# Reading a minibinder interface on a Campylobacter toxin

A phenylalanine sits among the helices of this binding site, with leucine, tyrosines and charged residues for company. The target is a RelE/ParE family toxin of a type II toxin-antitoxin system from an unclassified Campylobacter, and the binder is a 70-residue helical miniprotein.

Target sequence: MRKITYNSRFESEILGIVEFIARRDGFARAEKLYNEIYAKIAKIPYMPFAYRLDPMANDKNTRDLIYKGFVVPFYISSDKIEILGIYKANLWSGGQNYDMP

Starting binder: DPDEDAVEDVLREARDLAERAQAAGEPGSEEVRRKFERLFRRFLRLLRRGGVPFTHELMLRFFEVWRQLQ

The predicted pose of the binder on its target:
């Protein structure tokens, strides 16, 4: 199975999301979300090509994990899966927001 | 490394808070929760400045302290 690596962009962005959720919803919800996202990422290597193509990438090897409105783009190489980032999907129809506020 | 030392200091403060709260029989009090949340915010700011390796492991260590308050 491919090994997972984490881009430094993901590491920074997940901490920002956790901080935002902790302020809004409390620590327990932030901890739960953090752990759930990592658990979902850990499942990617089982069937990495079953995830949707990233609509912003012109590349069949760049896919998205989507969980609770968060988008986790990742890149599939022959031996690795690189987690590229994480952002909150824009819920407003007709627009996309790839960065957290 | 001063950034790594600062992170370890916050982890120690969080653990000390949890131990004192349990000894006092008040681990779920609102004041303890507010203090813990302030420490967590400081912890996150230290990790987000960069230069501190193993941020995922450090996050799990902080979460373990939180579970002692449950």
């Amino acid at each position: 199975m491919r090994k997972i690596t984490y881009n430094s962009r993901f590491e920074s962005e997940i901490l920002g999301i956790v901080e935002f959720i902790a302020r809004r919803d409390g620590f327990a919800r932030a901890e739960k979300l953090y752990n759930e996202i990592y658990a979902k990422i850990a499942k990617i290597p089982y069937m990495p090509f079953a995830y949707r193509l990233d609509p912003m990438a012109n590349d069949k090897n760049t896919r998205d994990l989507i969980y609770k409105g968060f988008v986790v783009p990742f890149y599939i190489s022959s031996d690795k899966i690189e987690i590229l980032g994480i952002y909150k999907a824009n819920l407003w129809s007709g627009g996309q927001n790839y960065d957290m506020p | 490394d001063p950034d790594e030392d600062a992170v370890e200091d916050v982890l120690r403060e969080a653990r000390d808070l949890a131990e004192r709260a349990q000894a006092a029989g008040e681990p779920g009090s609102e004041e303890v929760r507010r203090k813990f949340e302030r420490l967590f915010r400081r912890f996150l700011r230290l990790l987000r400045r960069g230069g501190v390796p193993f941020t995922h492991e450090l996050m799990l260590r902080f979460f373990e302290v939180w579970r002692q308050l449950q």

All structures and binding effects described here come from computational prediction, not from experiments.

At the start, the binder's helix 2 faces target Leu15, Glu19 and Phe27, while its helix 3 faces Phe27, Glu31 and Tyr34. Each round mutates the current lead, the best design so far, and is compared with it. Mutations are always in the binder and carry forward only if they produce a new lead.

## Round 1: p.Met59Ser

What happens when methionine 59 in helix 3 becomes a small, polar serine?

Result: The modelled interaction gets much weaker. Met59 packs against target Leu15 and Tyr34. Serine keeps Tyr34 and hydrogen-bonds to it, but loses Leu15. The new bond apparently cannot replace a long, nonpolar side chain spanning both residues.

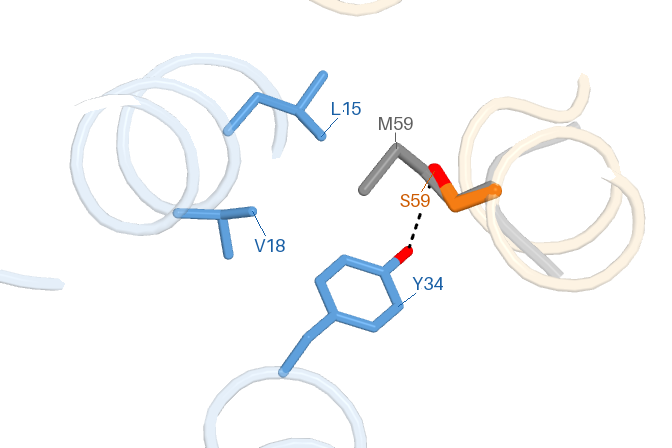
The p.Met59Ser mutation near target Leu15, Val18 and Tyr34, with the old side chain gray, the new one orange and target residues blue. The close-ups each come from a single predicted structure, whose polar contacts are dashed; some don't hold up in repeat predictions, and the text doesn't count them.

## Round 2: p.Phe36Leu/p.Leu44Ile

How does helix 2 respond to two exchanges among hydrophobic residues?

Result: The pair is predicted to strengthen binding and becomes the current lead. Leu36 retains the contact with target Phe27, while Ile44 adds target Leu15 to its contact with Glu19.

Elsewhere, binder Glu37 gains Phe27 as binder Phe63 loses it, and binder Arg48 trades its salt bridge with target Glu19 for hydrogen bonds to Ser12. Better coverage of Leu15 may help, but neither mutation can be credited alone.

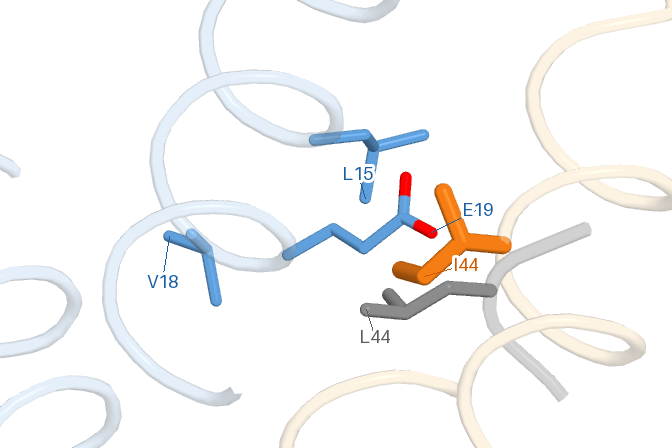
The p.Leu44Ile mutation beside target Leu15, Val18 and Glu19.

## Round 3: p.Ile44Ala/p.His56Trp

What follows from shrinking a helix 2 residue while enlarging one in helix 3?

Result: The combination is predicted to be severely damaging, and no reliable bound arrangement emerges. In the lead, Ile44 covers target Leu15 and Glu19, while His56 hydrogen-bonds to target Tyr34 and rests against Tyr34 and Tyr38. Alanine might leave a gap and tryptophan might crowd the tyrosines, but both ideas are conjecture.

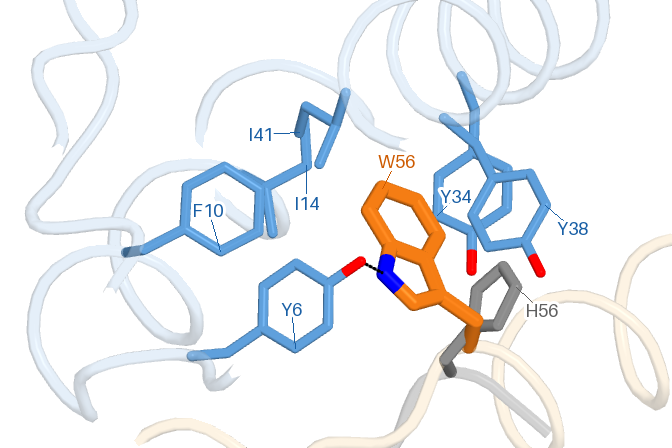
The p.His56Trp mutation with target residues including Phe10, Tyr34 and Tyr38.

## Round 4: p.Arg41His/p.Phe63Tyr

What do histidine in helix 2 and an extra hydroxyl in helix 3 bring?

Result: Together they are predicted to weaken binding sharply. Arg41 lies against target Glu19, close to the like charge of target Arg23; histidine instead hydrogen-bonds to Glu19. Tyr63 contacts target Glu31 and Tyr34 just as phenylalanine does. These contacts do not explain the loss.

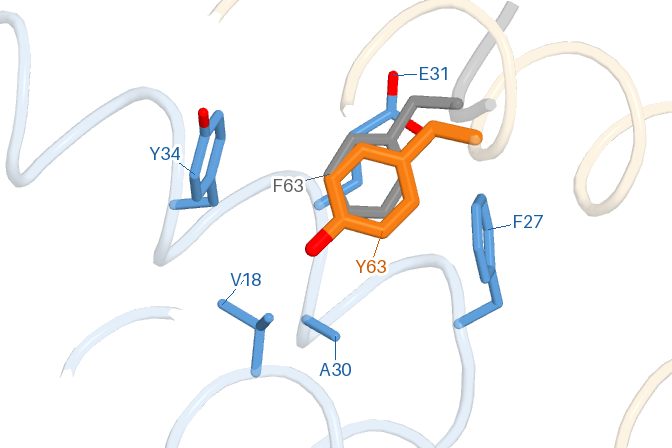
The p.Phe63Tyr mutation among target Phe27, Ala30, Glu31 and Tyr34.

## Round 5: p.His56Met/p.Arg67Thr

How does helix 3 fare with methionine and threonine at these positions?

Result: A strongly deleterious effect on binding is predicted. Met56 still lies against target Tyr34 and Tyr38 but lacks histidine's hydrogen bond. Thr67 replaces arginine's packing and salt bridge at target Glu31 with a hydrogen bond. Either lost polar pairing could be responsible.

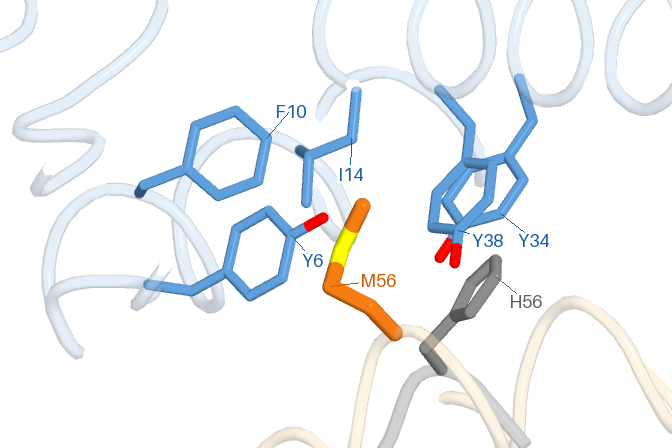
The p.His56Met mutation with target residues including Ile14, Tyr34 and Tyr38.

## Round 6: p.Met59Tyr/p.Trp66Met

What if helix 3 gains an aromatic ring at one position and loses one at another?

Result: The modelled interaction becomes far weaker, and the binder's placement is uncertain. The lead uses Met59 against target Leu15 and Tyr34, and Trp66 against target Phe27. A rigid tyrosine may fit poorly where flexible methionine sits, although this round cannot separate the mutations.

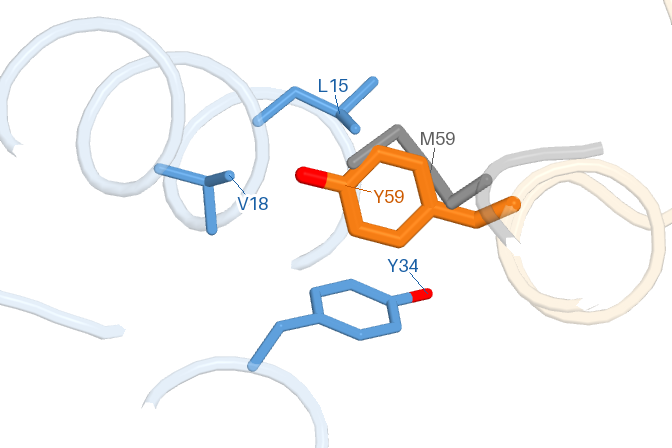
The p.Met59Tyr mutation near target Leu15, Val18 and Tyr34.

## Round 7: p.Arg67Tyr

What does tyrosine do in place of arginine near the end of helix 3?

Result: This mutation is predicted to be highly damaging. Tyrosine packs against target Glu31 and hydrogen-bonds to Glu31 and Asn35, but cannot form arginine's salt bridge. The pose also shifts: binder Phe54 meets target Glu11, Leu15 and Tyr34, while binder Met59 leaves Leu15. The charge pair may help hold the helix in position.

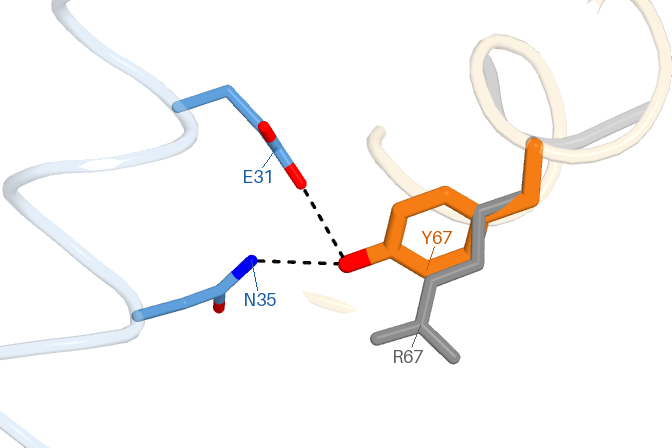
The p.Arg67Tyr mutation beside target Glu31 and Asn35, with the old binder overlaid on the new pose.

## Round 8: p.Phe40Val

How does a smaller hydrophobic residue perform at position 40 of helix 2?

Result: Predicted binding weakens greatly. Phe40 spans target Val18, Ala22 and Phe27, whereas valine reaches only Phe27. Binder Leu36 also loses Phe27. This nonpolar patch seems to need a large side chain as well as a hydrophobic one.

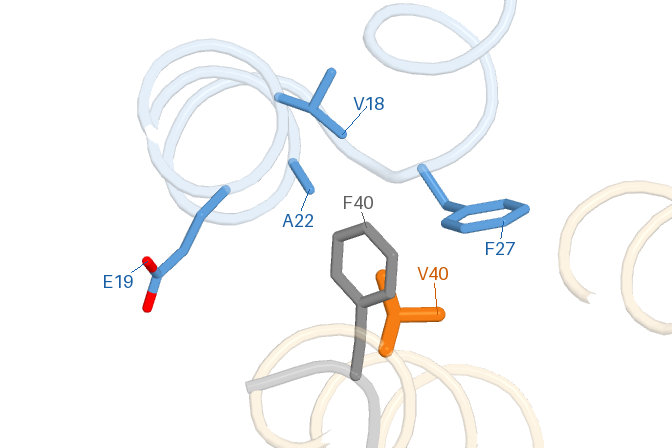
The p.Phe40Val mutation facing target Val18, Glu19, Ala22 and Phe27.

## Round 9: p.Leu60Arg

What is the effect of a positive charge at position 60 in helix 3?

Result: The mutation is predicted to be deleterious. Leucine only grazes target Tyr34 and Asn35, and arginine finds no consistent partner, although binder Met59 gains target Val18. The contacts offer no clear cause.

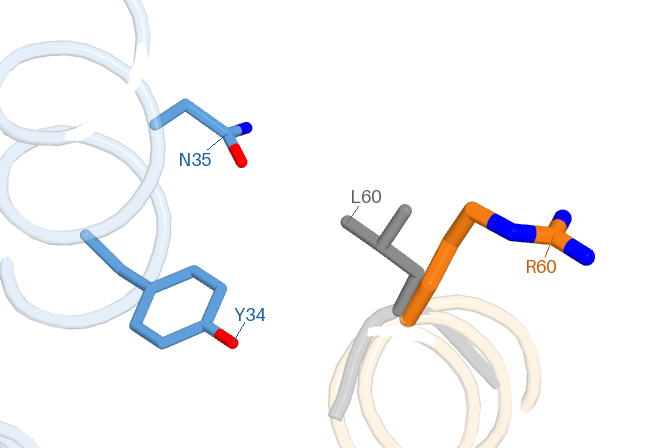
The p.Leu60Arg mutation near target Tyr34 and Asn35.

## Round 10: p.Arg41Thr/p.His56Val

What comes of placing a short, branched residue in each of helices 2 and 3?

Result: The modelled interaction gets markedly weaker. Thr41 gives up packing on target Glu19 but replaces the repulsion from Arg23 with a hydrogen bond. Val56 keeps target Tyr38 and loses Tyr34 entirely. Histidine 56 is also replaced in rounds 3 and 5, which suggests that it matters, though always alongside another mutation.

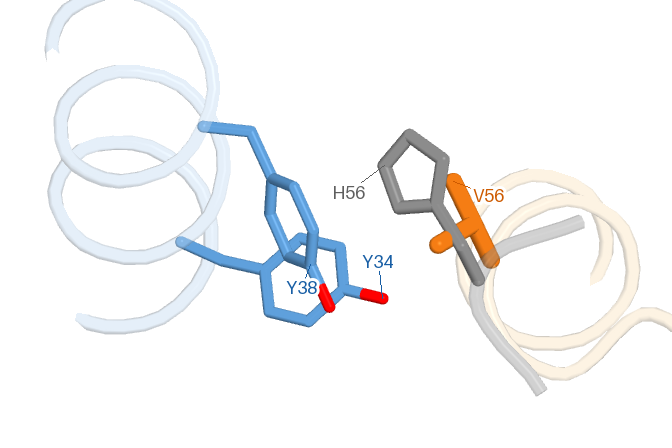
The p.His56Val mutation beside target Tyr34 and Tyr38.

## Round 11: p.Leu36Phe/p.Ile44Thr/p.Leu47Gly/p.Phe62Met

How does the design respond when four hydrophobic positions change together?

Result: The set is predicted to weaken binding. Phe36 maintains contact with target Phe27, but Met62 lets it go. Thr44 hydrogen-bonds to target Glu19 while losing Leu15, and Gly47 only brushes the Leu15 that leucine covers. Binder Met59 gains target Val18, and binder Phe40 loses Ala22. Thinner nonpolar packing is a plausible cause, and glycine may also destabilize helix 2.

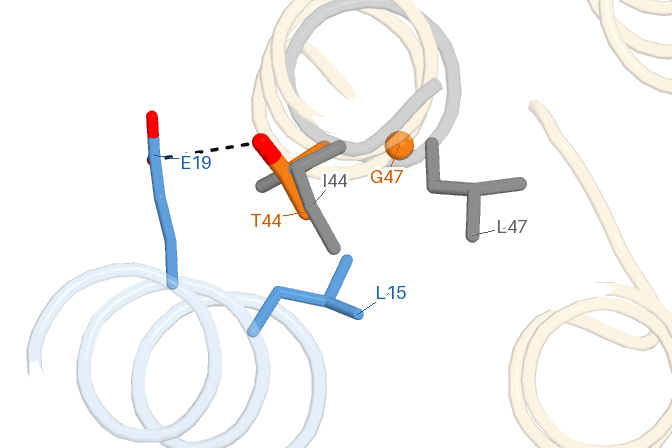
The p.Ile44Thr/p.Leu47Gly mutations facing target Leu15 and Glu19.

## Round 12: p.Glu37Met

What happens when an acidic residue in helix 2 becomes methionine?

Result: The modelled interaction gets stronger, and this design becomes the current lead. Glutamate touches only target Phe27, while methionine extends across Ala22, Arg23 and Phe27. Binder Phe40 also gains target Glu19. An uncharged, flexible chain probably suits this patch, which includes the nonpolar stem of Arg23.

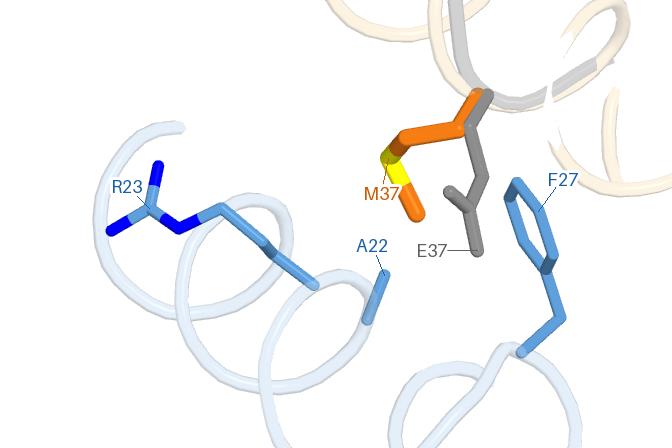
The p.Glu37Met mutation beside target Ala22, Arg23 and Phe27.

## Round 13: p.Met37Gln/p.Leu60Met/p.Phe62Ala/p.Phe63Thr

What does glutamine in helix 2 do alongside three substitutions in helix 3?

Result: The combination is predicted to be very damaging and yields no dependable pose. In the lead, Met37 covers target Ala22, Arg23 and Phe27, while Leu60 skims Tyr34 and Asn35. Binder Phe62 meets target Phe27, and Phe63 meets Ala30, Glu31 and Tyr34. Removing both rings probably strips away substantial packing, but individual effects are unknown.

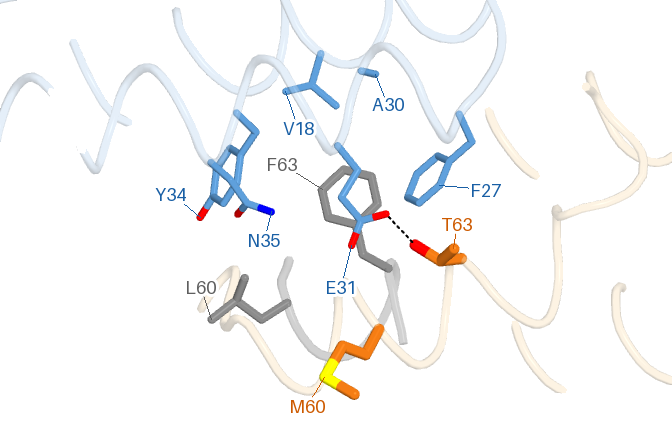
The p.Leu60Met/p.Phe63Thr mutations with target residues including Ala30, Glu31, Tyr34 and Asn35.

## Round 14: p.Val10Thr/p.Arg41Glu/p.Phe54Gly/p.Leu60Gln

How does a charge reversal fare together with mutations in helix 1, a loop and helix 3?

Result: The set is predicted to be beneficial, and all four mutations enter the current lead. Glu41 turns repulsion from target Arg23 into a salt bridge, though it still lies against the now like-charged Glu19. Gln60 replaces a glancing contact with a hydrogen bond to target Asn35. Positions 10 and 54 have no consistent target contact before or after.

Binder Thr55 gains target Leu15, while binder Phe63 loses Ala30 and Trp66 loses Glu31. The new polar pairings may explain the gain, but neither is isolated.

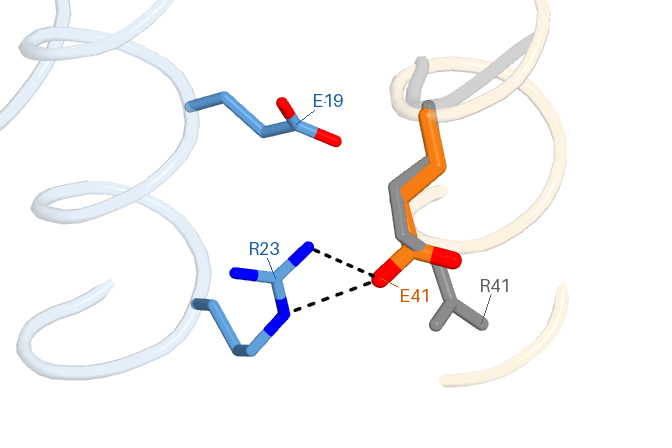
The p.Arg41Glu mutation near target Glu19 and Arg23.

## Round 15: p.Glu41Ser

What changes when position 41 carries a small, uncharged residue?

Result: The mutation is predicted to be neutral, so the lead keeps glutamate. Serine gives up the salt bridge with target Arg23, escapes repulsion from Glu19 and hydrogen-bonds to both. These effects may offset one another, and the salt bridge appears dispensable.

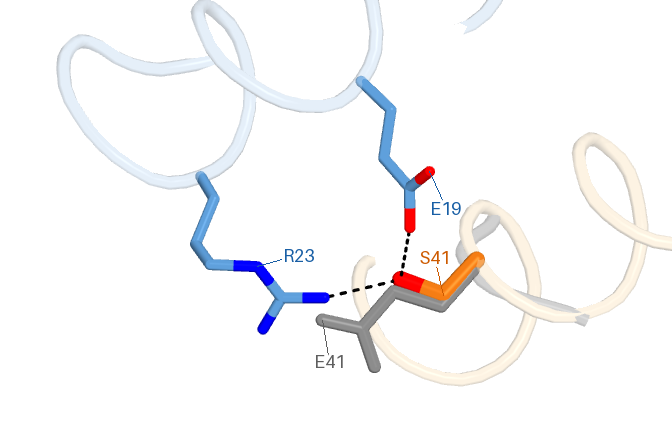
The p.Glu41Ser mutation near target Glu19 and Arg23.

## Round 16: p.Gln22Arg/p.Lys35Glu/p.Met37Phe/p.Thr55Arg

What do three charge changes and a new aromatic ring do together?

Result: The modelled interaction gets weaker. Binder positions 22 and 35 make no regular target contact in either form. Phe37 meets the same target residues as methionine: Ala22, Arg23 and Phe27. Arg55 exchanges threonine's packing on target Leu15 for a salt bridge with Glu11, and binder Glu41 stops packing against Glu19. Uncovering Leu15 could contribute, but the cause remains unresolved.

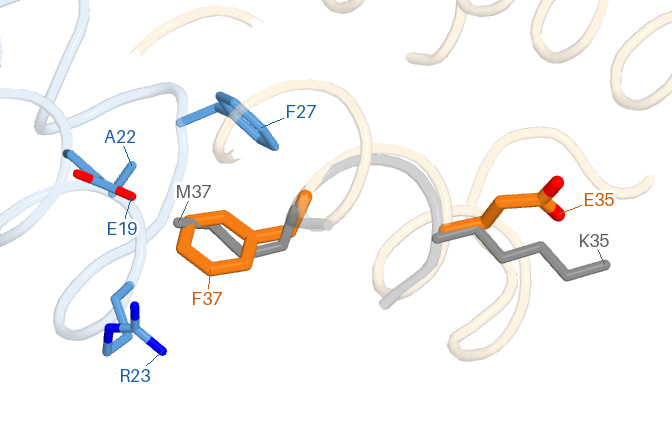
The p.Lys35Glu/p.Met37Phe mutations with target Glu19, Ala22, Arg23 and Phe27.

## Round 17: p.Arg67Lys

How does lysine compare with arginine in helix 3?

Result: The exchange is predicted to be tolerated, with little change, and the lead retains arginine. Lysine preserves both the packing and the salt bridge at target Glu31. Set beside the threonine and tyrosine variants, this suggests that a long, positively charged side chain is what counts.

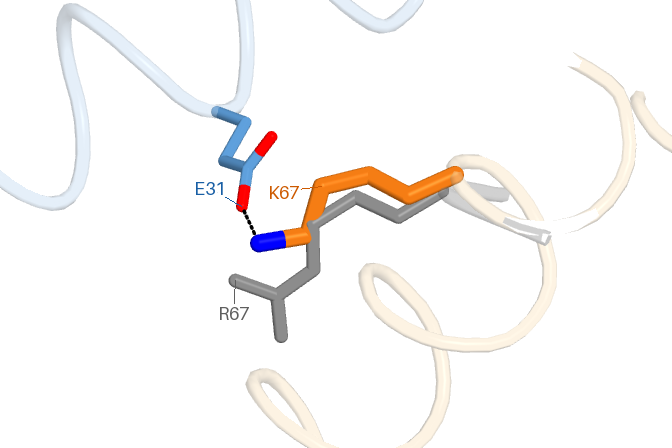
The p.Arg67Lys mutation beside target Glu31.

## Round 18: p.Trp66Met

What does methionine at position 66 do on its own?

Result: Predicted binding stays about the same, and tryptophan remains in the lead. Methionine keeps target Phe27 but loses Ala28. Binder Phe62 leaves Phe27, while Phe63 gains target Val18. This tolerance points toward p.Met59Tyr as the problem in round 6, although that round uses an earlier lead.

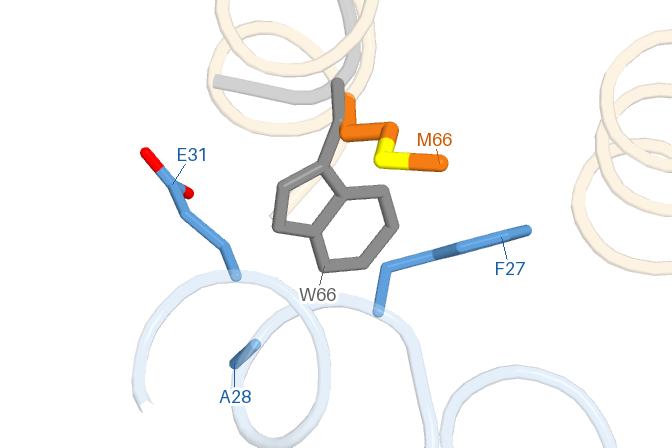
The p.Trp66Met mutation near target Phe27, Ala28 and Glu31.

## The resulting design

The best design overall comes from round 14 and combines the mutations of rounds 2, 12 and 14. Its interface is modelled with confidence, and it is predicted to bind far more strongly than the starting design.

Final binder: DPDEDAVEDTLREARDLAERAQAAGEPGSEEVRRKLMRLFERFIRLLRRGGVPGTHELMQRFFEVWRQLQ

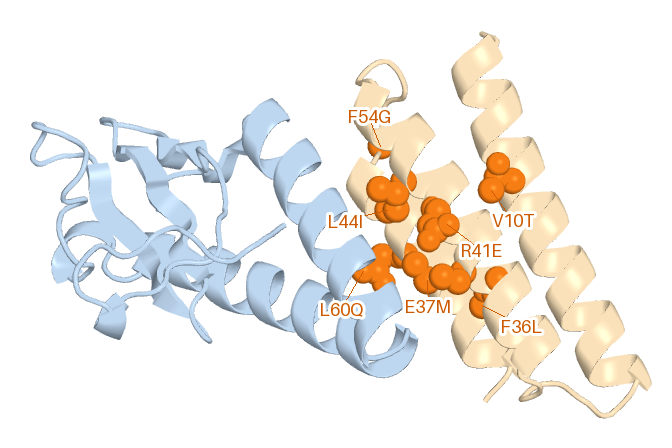
The whole final complex, with the target pale blue, the binder pale orange and side chains that differ from the start shown as orange spheres.

## What this target wants

The predictions favor broad hydrophobic coverage of two neighboring patches. Around target Val18, Ala22 and Phe27, they favor a large ring at binder position 40 and methionine at 37. Binder Leu36, Phe62 and Trp66 complete the cover on Phe27, with methionine tolerated at 66. Around target Leu15 and Tyr34, they favor binder Met59, supported by Ile44, Leu47 and Phe63, whose individual contributions are less certain.

Among polar contacts, the clearest preference is for arginine or lysine at binder position 67, opposite target Glu31. Histidine at 56 beside target Tyr34 and glutamine at 60 beside Asn35 are also favored, though only through combined mutations. Binder position 41 accepts glutamate or serine between target Glu19 and Arg23.

The predictions argue against shrinking binder Phe40 or Met59, removing the charge at 67, or placing arginine at 60. They also caution against trading established packing or a salt bridge for an extra hydrogen bond.